Mutations in a nanobody designed against a Pseudomonas DUF1795 protein

The target is a DUF1795 domain-containing protein from Pseudomonas, possibly a single domain of it: MARYLTQDLNVDLGDEMPEDTTLNMLQFRERQTTLVIARSALPEHQTLDEAYAFQLDLLHKRLAALTCTDPVTVFIGKDKPVEGREAVLQFTHANKPMYQLQLACQLPGQQRLLVLNYSKHSALSEADIGHWRAIKDSLHFA

The starting binder is a nanobody, numbered sequentially along its chain: QVQLVESGGGLVQVGGSLRLSCVVSGSINVLSLLGWYRQAPGKRREMVADIINGIIINYAGSVKGRFTISRDNAKKTSYLQMNNVKPEDTGVYYCRLESPNDYWGQGTQVTVSS

The predicted pose of the binder on its target:
Amino acid sequence: MARYLTQDLNVDLGDEMPEDTTLNMLQFRERQTTLVIARSALPEHQTLDEAYAFQLDLLHKRLAALTCTDPVTVFIGKDKPVEGREAVLQFTHANKPMYQLQLACQLPGQQRLLVLNYSKHSALSEADIGHWRAIKDSLHFA
Amino acid sequence: QVQLVESGGGLVQVGGSLRLSCVVSGSINVLSLLGWYRQAPGKRREMVADIINGIIINYAGSVKGRFTISRDNAKKTSYLQMNNVKPEDTGVYYCRLESPNDYWGQGTQVTVSS
């Protein structure tokens, strides 16, 4: 039984499990931060490390003044630690500074990526970092 | 295999609007570049707009404020909304996906008439 829950909806989607292709954009107006959750397939024979390295190389080619940390391994989720890769990015986009925490992981037992981006147009405060950690620690994987 | 098919090109008057579509077949890795390029006769193919990692949007300076790139994940479609078009916007518009293989569509002609 596939159910879909949002802030405004609780929908019974019936017996067929849909492929979730949604992108969530959640804005925290008081914090001035944005959380984006993106989903996709992970192509056969492509590892998480390869996908993550490719996109970093792509960003270096397309974004001027990009600085980023080397990706680190992180473990996310409360009950079952899921392995992911995280980097801290700083760049200028559309004449505005962008500060971004980027996490990608492969969903357990699936050829699917989950990508979380937490961003702000000014330096991330300790409170912002705390919020990001709380989000990561709260994840439950279905 | 991934295939890209553009549509929506045609004749448009100066100052008018046109919407291009690119339907992507196959699976799209969100850690990718999805974009629009154009080529005028006798010129090199140039970037018009792209989306990197599904969220980082870039525009060429010549189209900024006039063109908008977007995507519809459910339809696996990228859109290029062209507003206030100018004669220099004339050319063949190509959809591109880099993930990590580099895929291009066949192109769709846009002609801006005065």

All structures and binding outcomes here are computer predictions rather than measurements.

In the first step, the model predicts that Leu31Phe in CDR1 and Ile56Thr in CDR2 together weaken the interface. Originally, binder Leu31 packs against target Ala51, Gln55, Leu113 and Val115, and binder Ile56 against target Leu63 and His93. The variant cannot be placed reliably, and either the added bulk or the added polarity could be responsible.

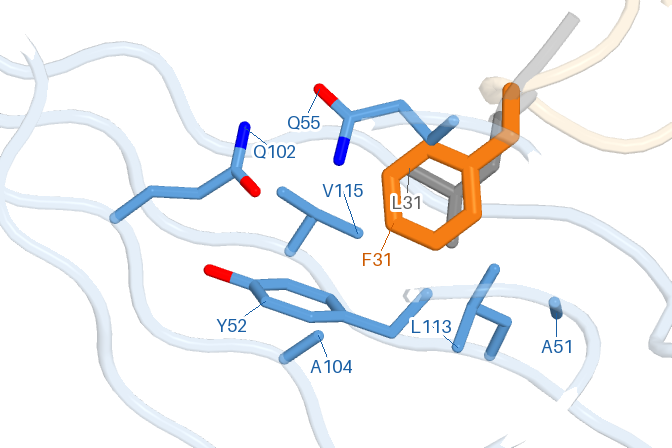
Leu31Phe near target Ala51, Gln55, Leu113 and Val115, with the old side chain gray, the new one orange and target residues blue. These views use one predicted model apiece and draw its polar contacts as dashes; a bond that most other predictions lack is treated as absent in the text.

Applied to the starting design, Leu33Gln in CDR1 is predicted to disfavor binding. The leucine lies against Leu58 and Arg62 on a target helix, whereas the glutamine variant has no dependable binding mode. A long polar side chain may be poorly suited to lying beside the target leucine.

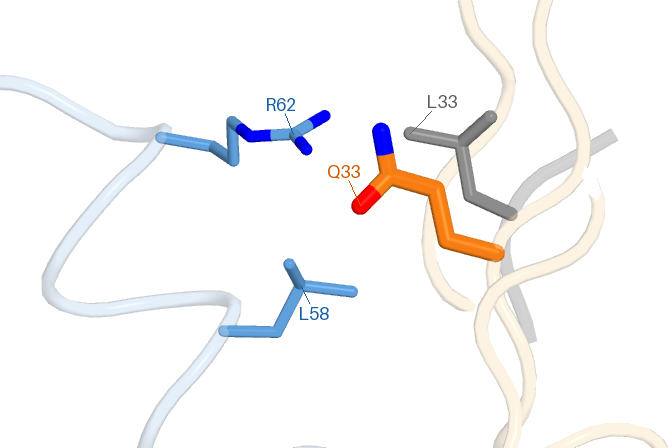
Leu33Gln beside target Leu58 and Arg62.

With Ile55Leu in CDR2 and Pro100Tyr in CDR3, predicted binding weakens. Binder Ile55 rests on target strand residues Val36 and Asn117, and binder Pro100 on target Phe54. One mutation shifts a side-chain branch and the other removes a backbone constraint, but the new arrangement is too uncertain to show which matters.

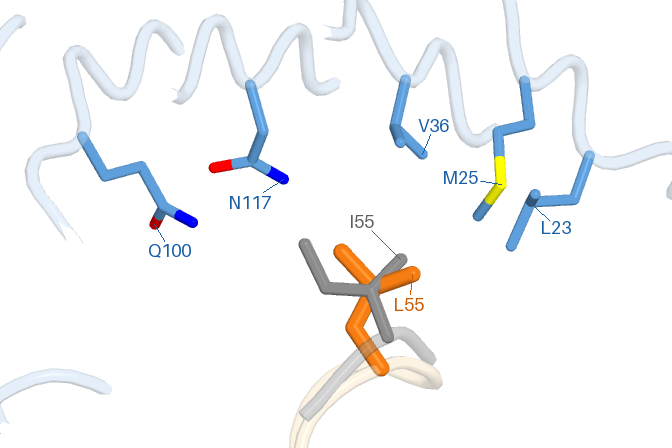
Ile55Leu near target Leu23, Val36 and Asn117.

The model next indicates that Asp50Gln in CDR2 and Ser99Met in CDR3 weaken the interface. Binder Asp50 forms a salt bridge with target Arg62, while binder Ser99 only grazes target Phe54. No convincing complex emerges. Losing the charge pair is a plausible cause, although the larger methionine may contribute.

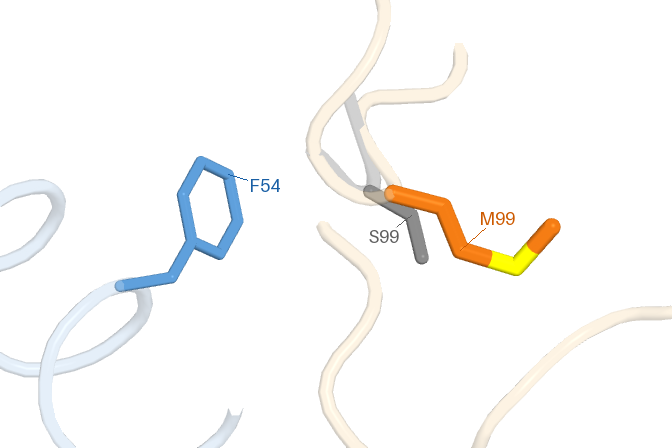
Ser99Met, overlaid on the earlier pose, beside target Phe54.

Made in the starting design, Val30Tyr in CDR1 and Ile57Leu in CDR2 are expected to disfavor binding. Binder Val30 packs on target Ala38, Ser40 and Val115, with a backbone hydrogen bond to Ser40, and the backbone of binder Ile57 bonds to target His93. The variant's placement is unresolved; tyrosine may be too large to lie so close to the target's strands.

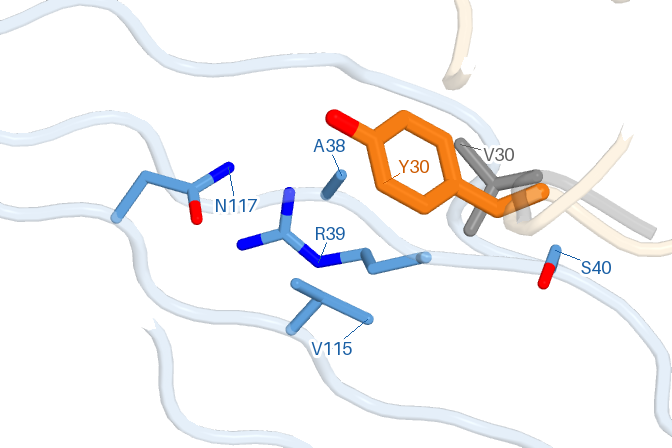
Val30Tyr near target Ala38, Ser40 and Val115.

With Leu31Ile and the CDR2 mutation Ile52Thr, computed binding declines. Binder Leu31 sits between helix and strand residues of the target, and binder Ile52 covers target Leu59 and Arg62. The model finds no trustworthy fit for the variant, which both reshapes one hydrophobic side chain and makes another polar.

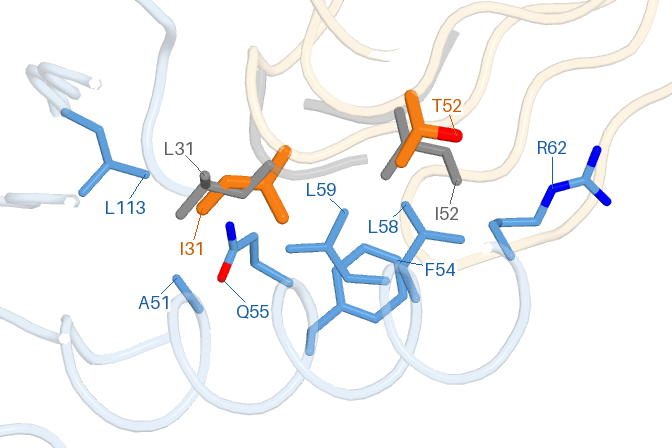
Leu31Ile and Ile52Thr near target Gln55, Leu59, Arg62 and Leu113.

According to the model, Ile56Leu and Ser99Thr strengthen the interface. Binder residue 56 keeps its contact with target His93 and exchanges target Leu63 for Phe91, while threonine at binder position 99 brushes target Phe54 just as serine does. Leucine's fit against the aromatic rings is the likelier explanation, though it is not tested alone. Both mutations are carried forward.

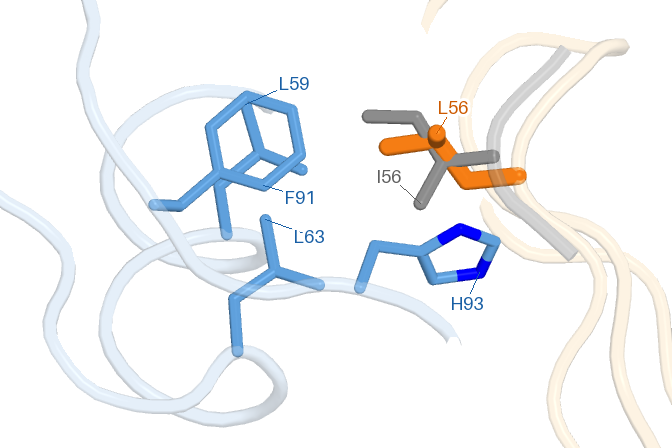
Ile56Leu among target Leu59, Leu63, Phe91 and His93.

Applied to this new best design, Asn29Asp in CDR1 and Glu98Ala in CDR3 are predicted to disfavor binding strongly. Binder Asn29 hydrogen-bonds to target Gln46, and binder Glu98 packs on target Phe54 while pairing with target Lys61. Alanine can form no salt bridge and aspartate introduces a new charge; without a credible pose, their effects cannot be separated.

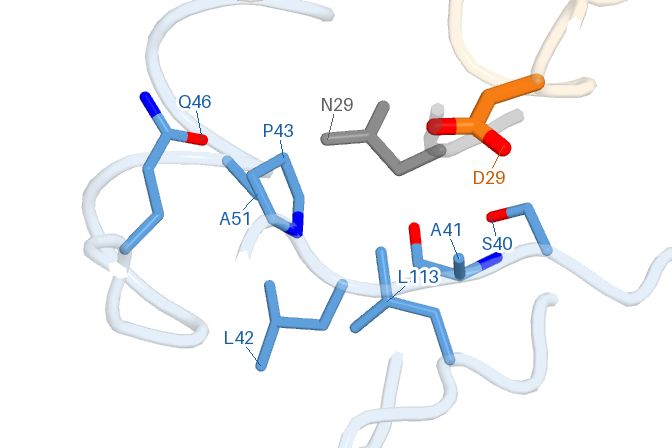
Asn29Asp near target Pro43, Gln46 and Leu113.

With Ser32Asn in CDR1 and Tyr103Ile in CDR3, modelled binding falls sharply. Binder Ser32 only skims target Phe54 and Leu58, and binder Tyr103 has no stable target contact. These contacts do not explain the drop, and the variant's position on the target is uncertain.

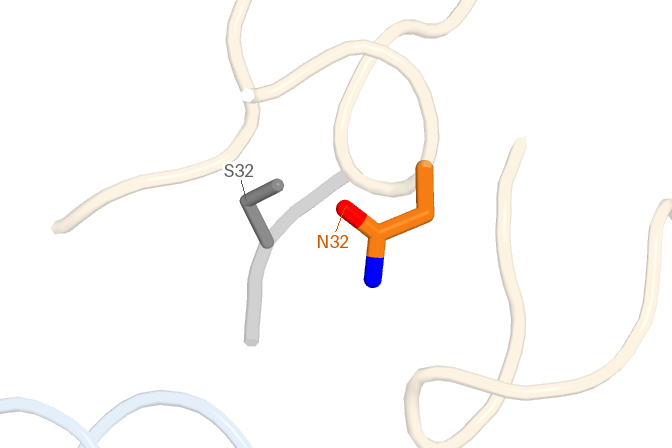
Ser32Asn, overlaid on the earlier pose, with no target residue near enough to be drawn.

The model predicts that Asn53Trp in CDR2 and the reversion Thr99Ser weaken the interface. Tryptophan keeps the asparagine's hydrogen bond to target Gln55 and adds packing on target Leu59, Leu89, Phe91, Gln100 and Gln102. Binder Ser99 bonds to target Gln46, and binder Leu33 and Ile55 gain contacts, but the salt bridge from binder Glu98 to target Lys61 disappears. Broader contact need not mean a better fit, perhaps because the large ring shifts the binder.

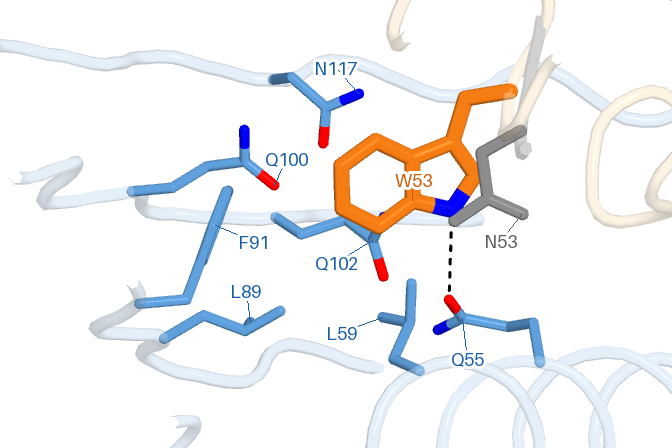
Asn53Trp among target Gln55, Leu59, Leu89, Phe91 and Gln102.

Introduced into the best design so far, Val30Asn and Tyr103Gln are expected to disfavor binding heavily. Binder Val30 lies on target Ala38 and Ser40, whereas binder Tyr103 has no lasting partner on the target. The variant yields no reliable complex. Burying a polar amide at position 30 may be costly, but both large losses involving Tyr103 leave open a role for it in supporting the nanobody itself.

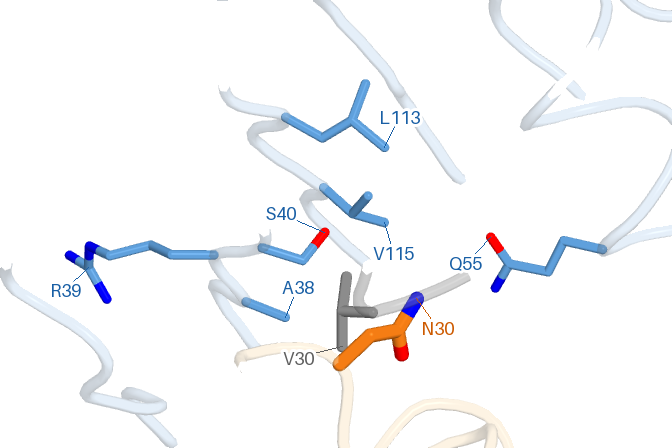
Val30Asn near target Ala38, Ser40 and Val115.

With Leu31Phe alone, predicted binding weakens. The ring keeps leucine's contacts with target Ala51, Gln55, Leu113 and Val115 and also reaches target Tyr52 and Ala104. Since the added contacts bring no benefit, this pocket probably suits the size and shape of leucine better.

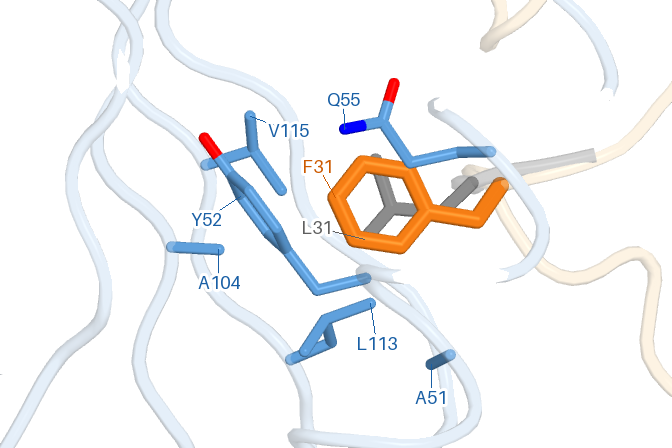
Leu31Phe among target Ala51, Tyr52, Gln55, Ala104, Leu113 and Val115.

In the model, Ile55Thr and Leu56Asp greatly weaken the interface. Binder Ile55 packs on target Asn117 and binder Leu56 on target Phe91 and His93, and no clear binding mode survives their replacement. Both mutations remove hydrophobic surface, and a charge against the phenylalanine ring is likely to be especially unfavorable.

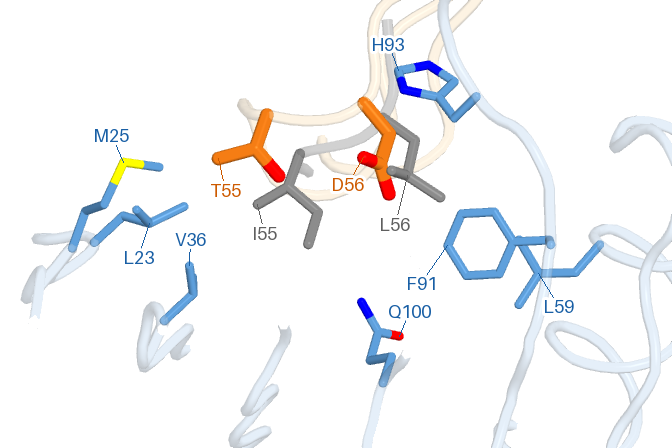
Ile55Thr and Leu56Asp, overlaid on the earlier pose, near target Val36, Phe91 and His93.

Applied to the best design so far, the CDR1 mutations Ser27Tyr and Asn29His are predicted to disfavor binding. Tyrosine packs on target Ala41, which serine hardly reaches, and histidine retains the hydrogen bond to target Gln46 while leaning on target Pro43. Binder Glu98, however, loses its salt bridge to target Lys61, suggesting that extra bulk here may disturb distant contacts.

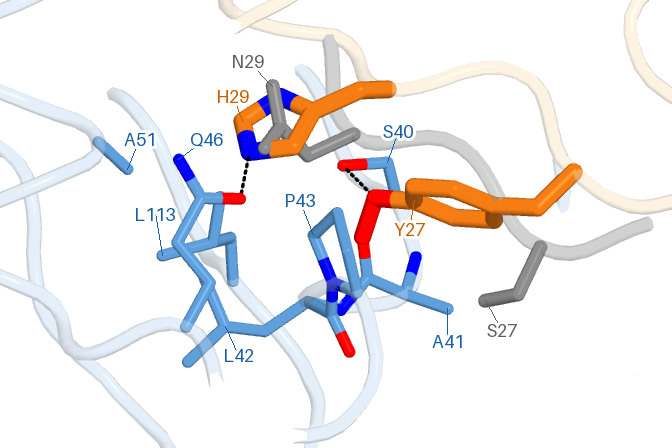
Ser27Tyr and Asn29His near target Ala41, Pro43 and Gln46.

With Ile52Thr alone, computed binding drops steeply. In the best design so far, binder Ile52 packs on target Leu58 and Arg62; with threonine, the model cannot settle on a complex. This helix face probably needs the hydrophobic cover that the smaller, polar residue fails to supply.

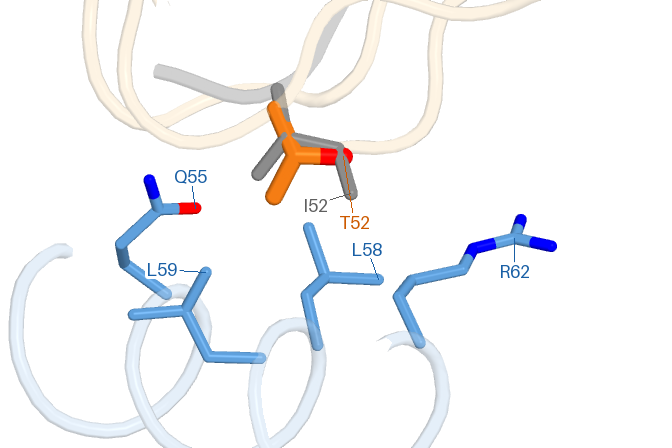
Ile52Thr near target Leu58, Leu59 and Arg62.

The model predicts that Ser32Gly and Leu33Ala in CDR1 strengthen the interface. Glycine lightly touches target Gln55 and Leu58, instead of Phe54 and Leu58, and alanine gives up leucine's packing on target Leu58, only grazing it and Arg62. Elsewhere, binder Glu98 switches its salt bridge from target Lys61 to Arg62, and binder Pro100 gains packing on target Glu50 and Ala51. Small residues may let CDR3 settle against the helix, room that glutamine at position 33 would not provide. The pair is retained, with neither mutation tested alone.

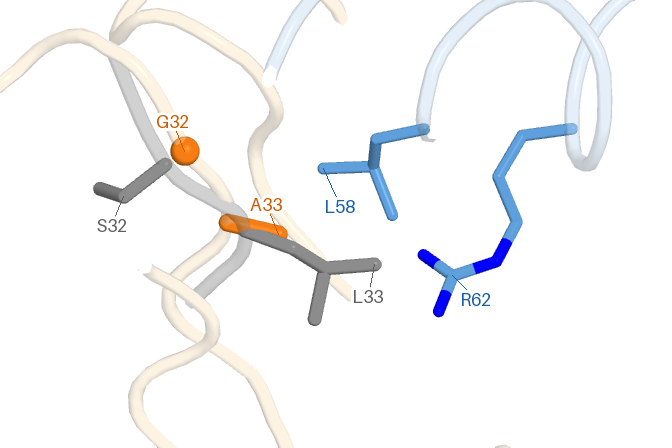
Ser32Gly and Leu33Ala beside target Leu58 and Arg62.

Added to that design, Asn29Ser is expected to favor binding and is also carried forward. The asparagine packs on target Pro43 and hydrogen-bonds to target Gln46, while serine has only glancing contacts with target Ser40, Ala41, Pro43, Gln46 and Leu113. Binder Pro100 also loses its packing on target Ala51. The contacts do not account for the gain, though a small neutral residue may simply fit more easily.

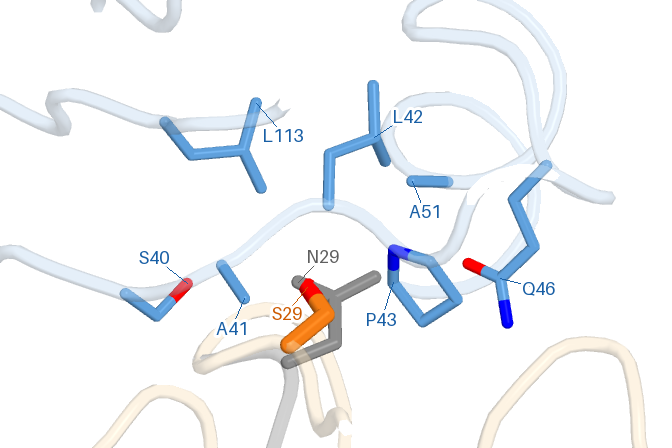
Asn29Ser near target Ser40, Ala41, Pro43, Gln46 and Leu113.

With Asn101Asp in CDR3, predicted binding holds about steady. Aspartate keeps the asparagine's hydrogen bond to target His45, packs against that residue and adds a bond to target Gln46. The cost of desolvating a charge may offset these additions, and the mutation is not adopted.

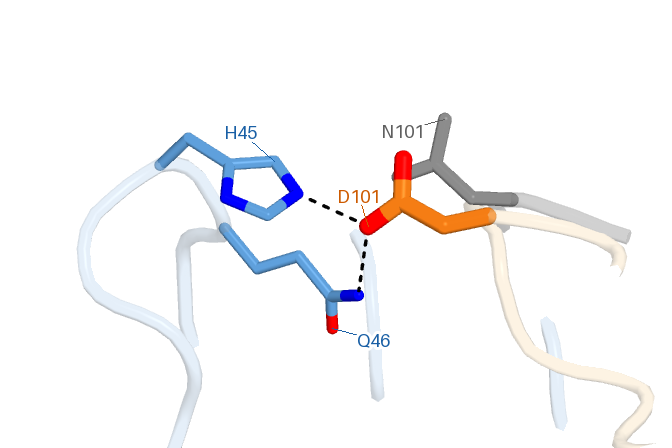
Asn101Asp beside target His45 and Gln46.

The best design overall carries Asn29Ser, Ser32Gly, Leu33Ala, Ile56Leu and Ser99Thr. It is predicted to bind far better than the starting nanobody, although confidence in its interface is only moderate. Its sequence is: QVQLVESGGGLVQVGGSLRLSCVVSGSISVLGALGWYRQAPGKRREMVADIINGILINYAGSVKGRFTISRDNAKKTSYLQMNNVKPEDTGVYYCRLETPNDYWGQGTQVTVSS

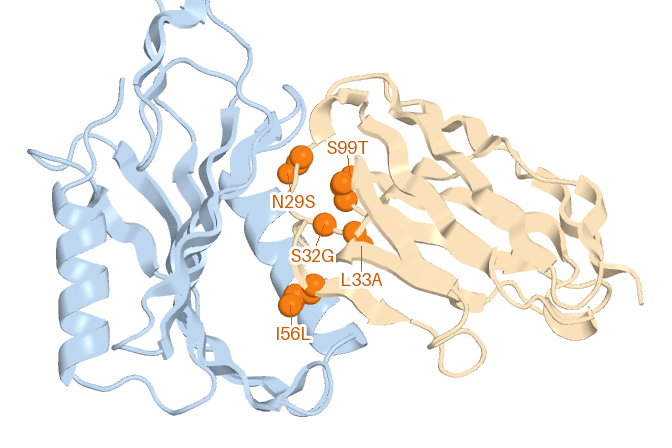
The final complex, with the target pale blue, the binder pale orange and side chains that differ from the start as orange spheres.

Against this target, the predictions favor medium-sized aliphatic side chains at the core of the binder's interface: Val30 on target Ala38 and Ser40, Leu31 in the pocket by target Leu113 and Val115, Ile52 on target Leu59 and Arg62, Ile55 on target Val36 and Asn117, and Leu56 on target Phe91 and His93. Binder Glu98 and Pro100 cover target Phe54. Target Arg62 pairs with the acidic binder residues Asp50 and Glu98 and hydrogen-bonds to binder Tyr37, although binder Arg96 places a like charge nearby. Further hydrogen bonds join binder Asn53 to target Gln55, binder Asn58 and the Ile57 backbone to target His93, and binder Asn101 to target His45.

The predictions also favor small residues at binder positions 29, 32 and 33. They argue most directly against phenylalanine at 31, glutamine at 33 and threonine at 52. Paired mutations argue more tentatively against bulky rings at 30 and 53, polar residues at 30, 55 and 56, removal of the acids at 50 and 98, and replacement of Tyr103. Throughout, a side chain's fit appears to matter more than how much of the target it touches.